The target is a catechol 2,3-dioxygenase-like lactoylglutathione lyase family enzyme.

Target sequence: MLLGVTLGTNDLAKASAFYNAVLGTINMVQTMAVEGEIGYGVKGGQSCFWVLTPFNQQPASYGNGVQVTFQASNNDEVEAFHQMVLVLGGVDEGAPGYRYRPGYYGAYCRDLDGNKLHVMYQA

Starting nanobody: QLQLVESGGGLVQAGGSLRLSCTASGFAVSMGWFRQGPGKEREFVASIIWITGRTYYADSVKGRFTISRDNAKNTLYLQMNSLKSEDTAVYYCAASDQLIFAKTGSEEYVDYWGKGTRVTVSS

Predicted starting complex, target first:
């Protein structure tokens, strides 16, 4: 079982505003904040997604081929997530749509630091 | 931290119309209106997912009330038409950091409340 994922950012204040809005569309909230690091999860639950400035104090970078997948509860959440990313200055990598198998609905995008995000609902 | 300021309440004759406004000091994932009539519990009226514009209504107001938003002004509206005496209430602007507030209309997901604006419908 995977317990969590951490992504790097070069601007924690901007990343916080971005992820507060984006993860709110799939009902994730900020569950932890310490210096240099912010955690998200379901309300009242454990933090499972973190954004931080790198501990070695070098610029954050994204990895080619790395992707974080978020689970939405319906198609509307997939659409809201993706649209929020774009409005806040992220990058489109695949508009919401049906793919792969019956009941899949998903979208792809990148955050402000180039990290690739996938949001999907499986009926 | 999010401030919500309602305006537009007042006295109106039955069958008339009134438009409520709620100006927000910042971003919310979803927003809506509740009302509390004399001697009654506060009840859901209408909601909107801010980024997509998707709306939800209580059965008692469907077809008569319209919720909308102006993103440039950070302002939520409630257009109330065909007003009835039972619409007499204090109307509260509500906002949530979670999308699920809009779909459920449940106070448990409300993160921010306005102070309310009074609407009186005379016969």
């Amino acid at each position: 079982m995977l317990l969590g994922v951490t992504l790097g950012t070069n601007d924690l204040a901007k990343a916080s505003a971005f992820y507060n809005a984006v993860l709110g569309t799939i009902n994730m909230v900020q569950t932890m904040a310490v210096e240099g690091e912010i955690g998200y999860g379901v309300k009242g639950g454990q933090s499972c997604f973190w954004v931080l400035t790198p501990f070695n104090q070098q610029p954050a970078s994204y990895g080619n081929g790395v992707q974080v997948t978020f689970q939405a509860s319906n198609n509307d959440e997939v659409e809201a997530f993706h649209q929020m990313v774009l409005v806040l200055g992220g990058v489109d990598e695949g508009a919401p749509g049906y793919r792969y198998r019956p009941g899949y609905y998903g979208a792809y995008c990148r955050d402000l630091d180039g990290n690739k995000l996938h949001v999907m609902y499986q009926a | 931290q999010l401030q919500l300021v309602e305006s537009g309440g007042g006295l109106v004759q039955a069958g008339g119309s009134l438009r409520l406004s709620c100006t927000a000091s910042g971003f919310a994932v979803s927003m809506g209106w509740f009302r509390q009539g004399p001697g009654k519990e506060r009840e859901f009226v209408a909601s909107i997912i801010w980024i997509t514009g998707r709306t939800y209504y209580a059965d008692s107001v469907k077809g008569r009330f319209t919720i909308s938003r102006d993103n440039a002004k950070n302002t939520l509206y409630l257009q109330m038409n065909s007003l009835k005496s039972e619409d007499t209430a204090v109307y509260y602007c509500a906002a949530s950091d979670q999308l699920i507030f809009a779909k459920t209309g449940s106070e448990e997901y409300v993160d921010y409340w306005g102070k309310g604006t009074r609407v009186t419908v005379s016969s």

Every structure and binding outcome here comes from prediction, not measurement.

I51K+E108Q is likely a large setback. In the starting template, binder I51 lies against the target helix bearing A80, Q83, M84 and V87, while binder E108 only grazes target K43. The variant has no reliable pose. A charge on that largely nonpolar patch is the obvious suspect, though the lysine is not tested alone.

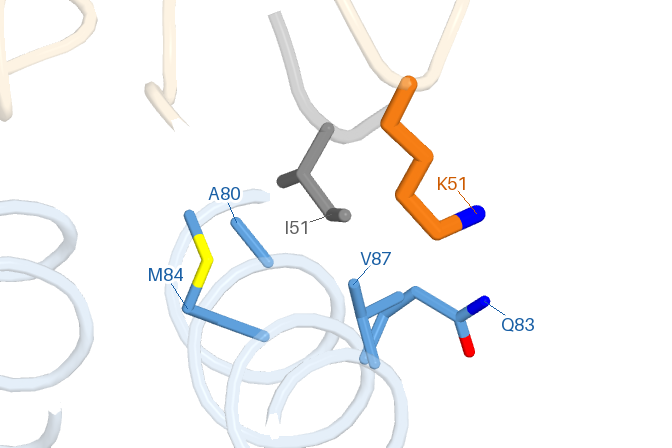
I51K beside target A80, Q83, M84 and V87, with the old side chain gray, the new one orange and target residues blue. The close-ups each come from a single predicted structure, whose polar contacts are dashed; the text follows the consensus of the predictions, so the two can differ.

The R54S+D97N+I100F variant, modelled with the target, seems a much weaker binder and cannot be placed with confidence. Serine cannot keep binder R54's salt bridge to target D76, and phenylalanine may fit poorly where binder I100 meets target N27. Binder D97 hardly reaches target G24, but losing its charge could matter too.

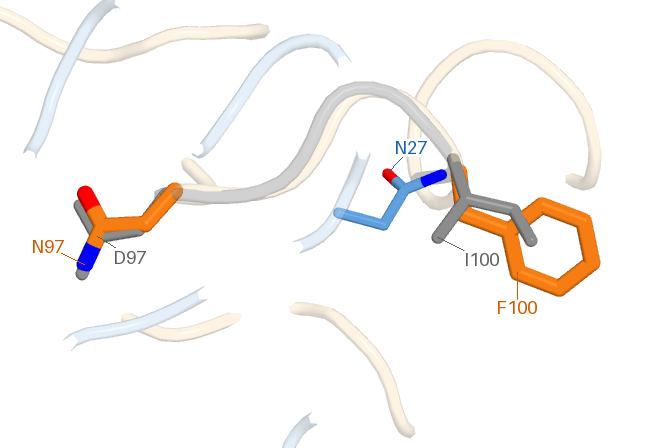
I100F and D97N laid onto the template's pose, with target N27.

Incorporating V29S+I51L+D111M is predicted to reduce affinity sharply, and no convincing complex emerges. The design puts a polar group where binder V29 rests on target G24 and T25, reshapes the side chain facing the target's A80 helix, and removes binder D111's charge opposite target K43. Any of these could be responsible.

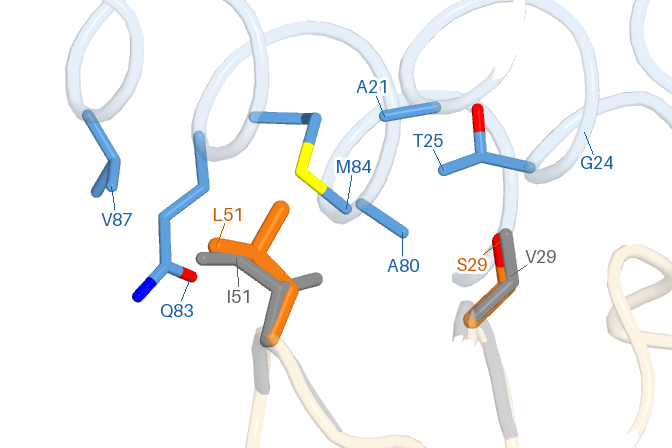
I51L and V29S laid onto the template's pose, near target G24, T25, A80 and M84.

Under F27M+I51L+Q98Y, the interface is expected to become far weaker. In the template, binder F27 leans on target A21 and M84, and binder Q98 on target N27 and V29. The recurrence of I51L casts suspicion on leucine there, but the pose is uncertain and the substitutions cannot be separated.

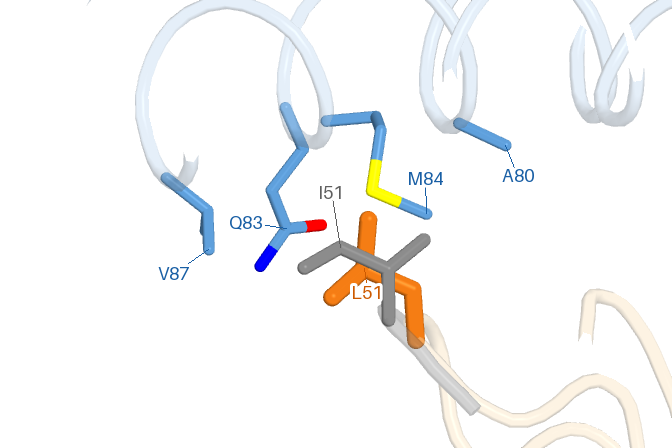
I51L with target A80, Q83, M84 and V87.

Built from the same template, D97S+L99F is predicted to be much the weaker binder. Binder L99 hydrogen-bonds through its backbone to target G24 and N27, and touches T25 and E77. With no trustworthy pose, we can only guess whether the ring or the loss of binder D97 unsettles this loop.

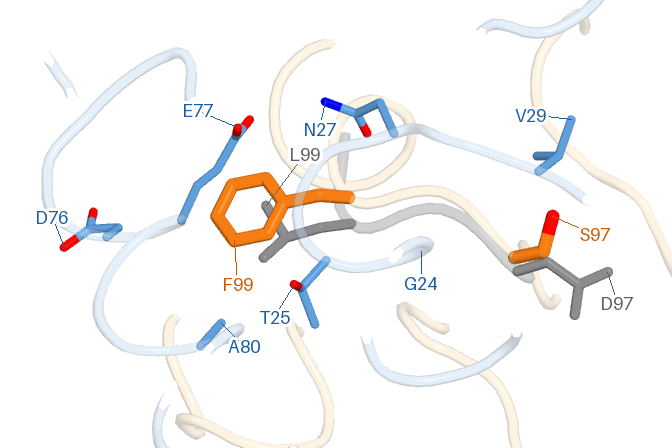
L99F and D97S near target G24, T25, N27 and E77.

Q98V is likely an improvement. The glutamine touches target N27 and V29, whereas valine keeps only N27, so added contact is not the explanation. Perhaps a short, beta-branched residue steadies the binder loop beside its backbone hydrogen bonds. This design becomes the template.

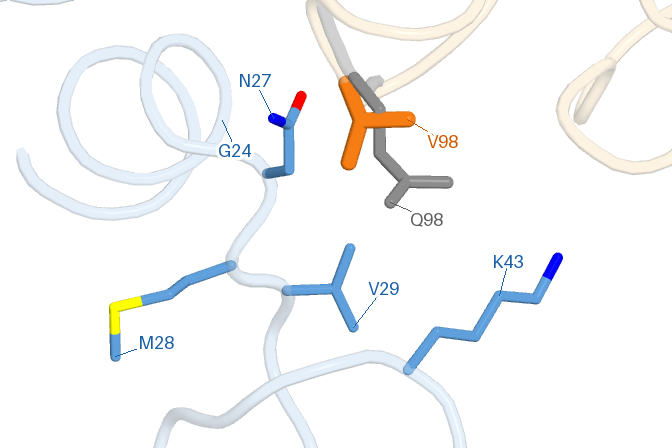
Q98V near target N27, M28 and V29.

Modelled in complex, the I51V+L99S variant appears to bind more strongly. Binder V51 gives up target V87 but retains A80, Q83 and M84. Binder S99 loses target E77, preserves the backbone bonds, and adds hydrogen bonds to target N27 and the T25 backbone. A hydroxyl plausibly suits this polar edge, though either substitution could supply the gain. Both are carried forward.

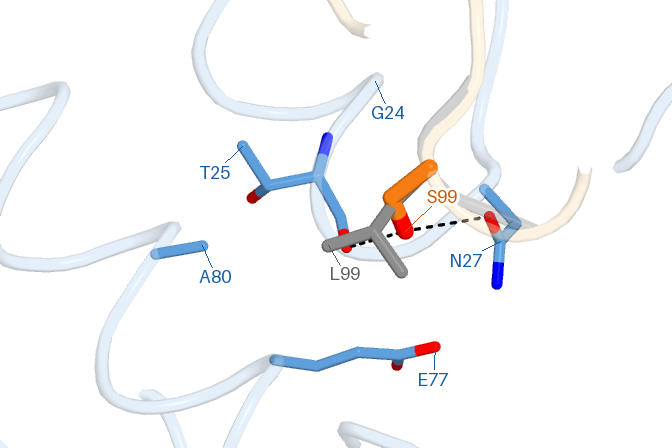
L99S with target G24, T25, N27 and E77.

Introducing V98L+S99T is expected to cut affinity severely, and the binder's placement becomes unreliable. Leucine lengthens the side chain against target N27, while threonine adds a methyl group amid the hydrogen bonds to target G24, T25 and N27. Either might disturb a close backbone fit.

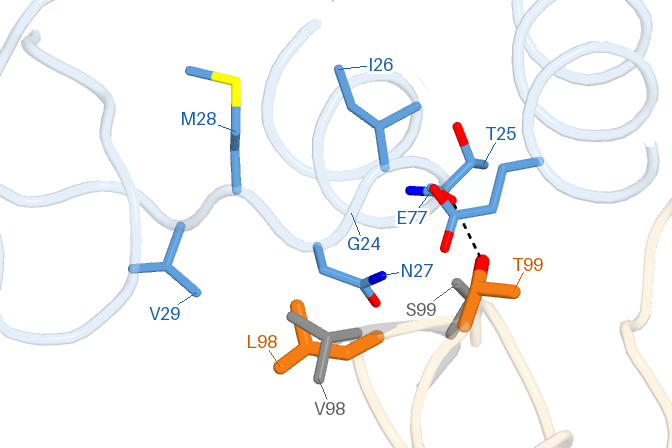
S99T and V98L along target G24 through V29.

With S99V+K103Y, the computed interface becomes weaker. Binder V99 keeps the backbone bonds but lacks those of the serine hydroxyl. Binder K103 only skims target N74, whereas the tyrosine hydrogen-bonds to target N27 and E77, and binder Y56 gains a bond to target D76. These additions apparently do not cover the cost, and the template stays.

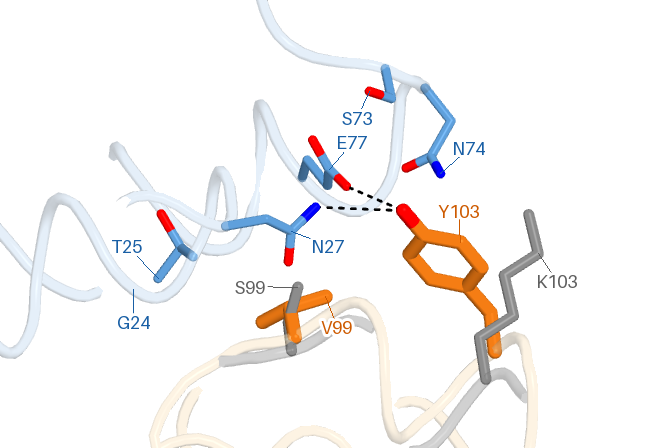
S99V and K103Y near target T25, N27, N74 and E77.

The V98Y variant, made from that template, is by prediction a far weaker binder. The ring reaches target G24 and V29 as well as N27, yet binder V51 loses its backbone hydrogen bond to target Q83. This suggests that bulk at binder position 98 shifts the nanobody enough to spoil a contact elsewhere.

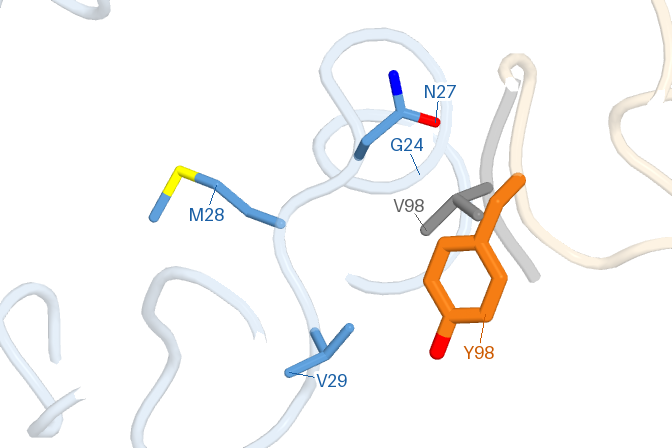
V98Y with target G24, N27, M28 and V29.

V98L+S99L+I100L is likely a major step back. Packing expands, with binder L98 reaching target V29, binder L99 reaching target E77, and binder V51 reaching target V87. However, binder positions 99 and 100 lose their hydrogen bonds to target N27. Extra nonpolar contact seems a poor exchange for satisfying that asparagine.

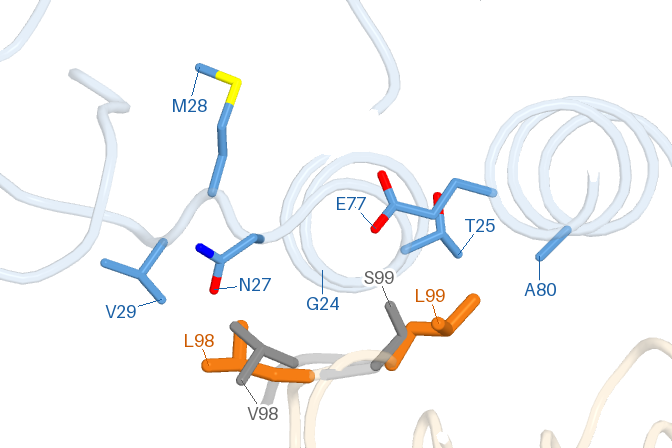
S99L and V98L near target T25, N27, V29 and E77.

The modelled D97E+S99R variant looks a much poorer binder and finds no dependable pose. A long, charged arginine replaces the serine that bonds to target T25 and N27, and glutamate extends a residue scarcely touching target G24. Which matters more is unresolved.

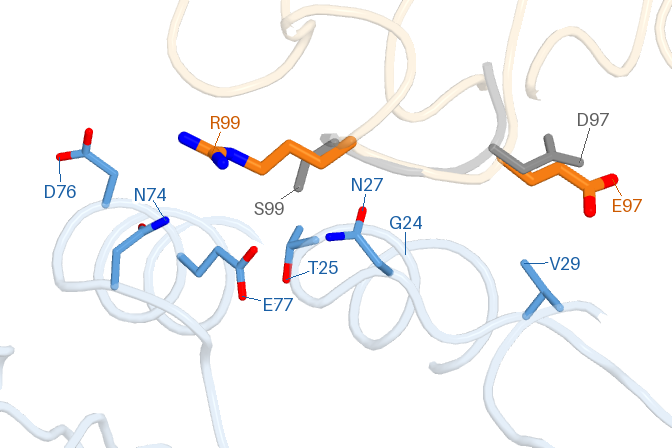
S99R and D97E near target G24, T25, N27 and E77.

Incorporating T52I+V98L is predicted to lower affinity greatly. Binder position 52 spreads from target A80 to Q83 and M84 as well, but the nanobody docks differently, with L98 against target N20 instead of N27. Every design containing V98L fares badly, which implicates the leucine without isolating it.

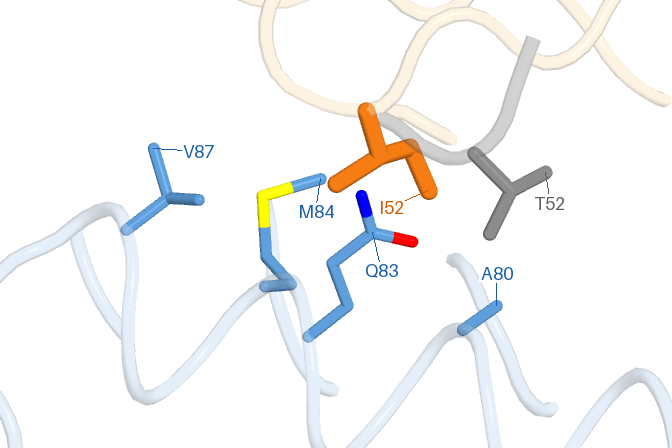
T52I beside target A80, Q83, M84 and V87.

Under R54S+S99A, the interface is expected to weaken. Binder S54 makes no lasting contact where arginine pairs with target D76. Binder A99 retains the backbone bonds to target G24 and N27 but has no hydroxyl to offer. The missing salt bridge is a plausible cause, although both losses may contribute.

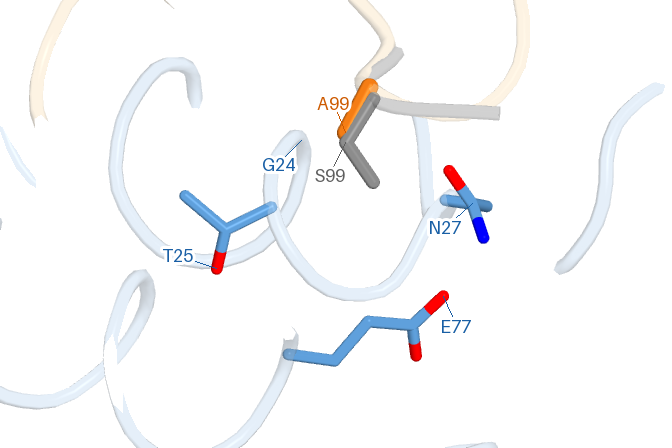
S99A with target G24, T25, N27 and E77.

Built on the template that still carries V51, V98 and S99, R54K+S99Y+K103H is predicted to be the stronger binder. Binder K54 maintains the salt bridge to target D76 and also packs against it. Binder Y99 preserves the backbone bonds and lies across target T25, D76, E77 and A80, perhaps compensating for the serine's lost hydrogen bonds. Binder H103 has no persistent partner. All three substitutions enter the template, with their separate contributions unknown.

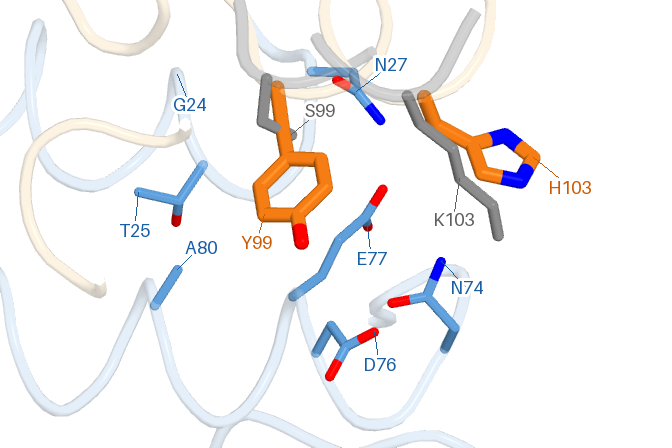
S99Y and K103H near target T25, N74, D76, E77 and A80.

Y99A+I100A is likely an improvement. The tyrosine's broad packing disappears, as does the isoleucine's against target N27, but both alanines retain their backbone hydrogen bonds. Binder Y56 now hydrogen-bonds to target D76 and binder H103 to target E77, while binder K54 loses its salt bridge. Smaller side chains may let these other residues approach the acidic pair. Both substitutions are kept.

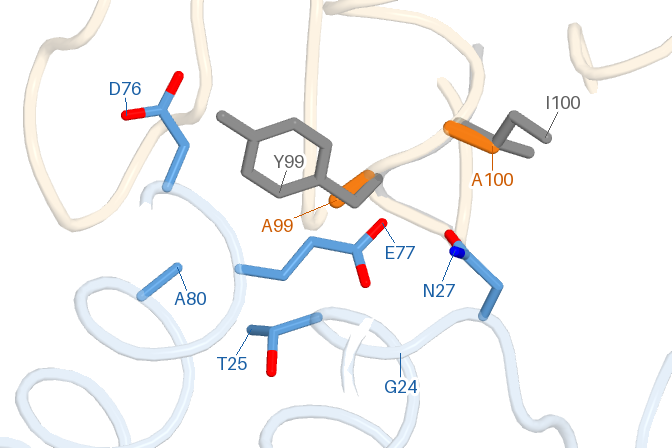
Y99A and I100A near target G24, T25, N27, D76 and E77.

This design, I51V+R54K+Q98V+L99A+I100A+K103H relative to the start, is the best overall. Its interface is confidently modelled, and it is predicted to bind far better than the starting nanobody.

Final sequence: QLQLVESGGGLVQAGGSLRLSCTASGFAVSMGWFRQGPGKEREFVASIIWVTGKTYYADSVKGRFTISRDNAKNTLYLQMNSLKSEDTAVYYCAASDVAAFAHTGSEEYVDYWGKGTRVTVSS

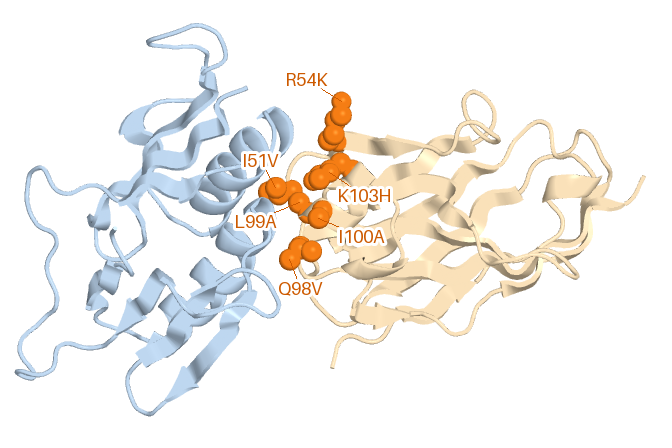
The whole final complex, with the target pale blue, the binder pale orange and side chains that differ from the start as orange spheres.

The predictions favor a binder whose backbone at positions 99 and 100 hydrogen-bonds to the target's G24 to N27 stretch. Alanine serves at both. Serine and tyrosine at 99 also appear in improved designs, so backbone placement seems to matter more there than size. Binder position 98 does best with compact valine, and tyrosine and probably leucine should be avoided.

On the target's helices, the predictions favor nonpolar packing: binder F27 on target A21 and M84, binder V29 on target G24 and T25, and binder V51 and T52 around target A80 and Q83. The target's acidic D76 and E77 suit polar partners such as binder Y56 and H103, with K54 alongside, while binder D111 pairs with target K43. Lysine or leucine at binder position 51, serine at 54 and replacements of D97 occur only in poorer designs and are best avoided, though none is tested alone.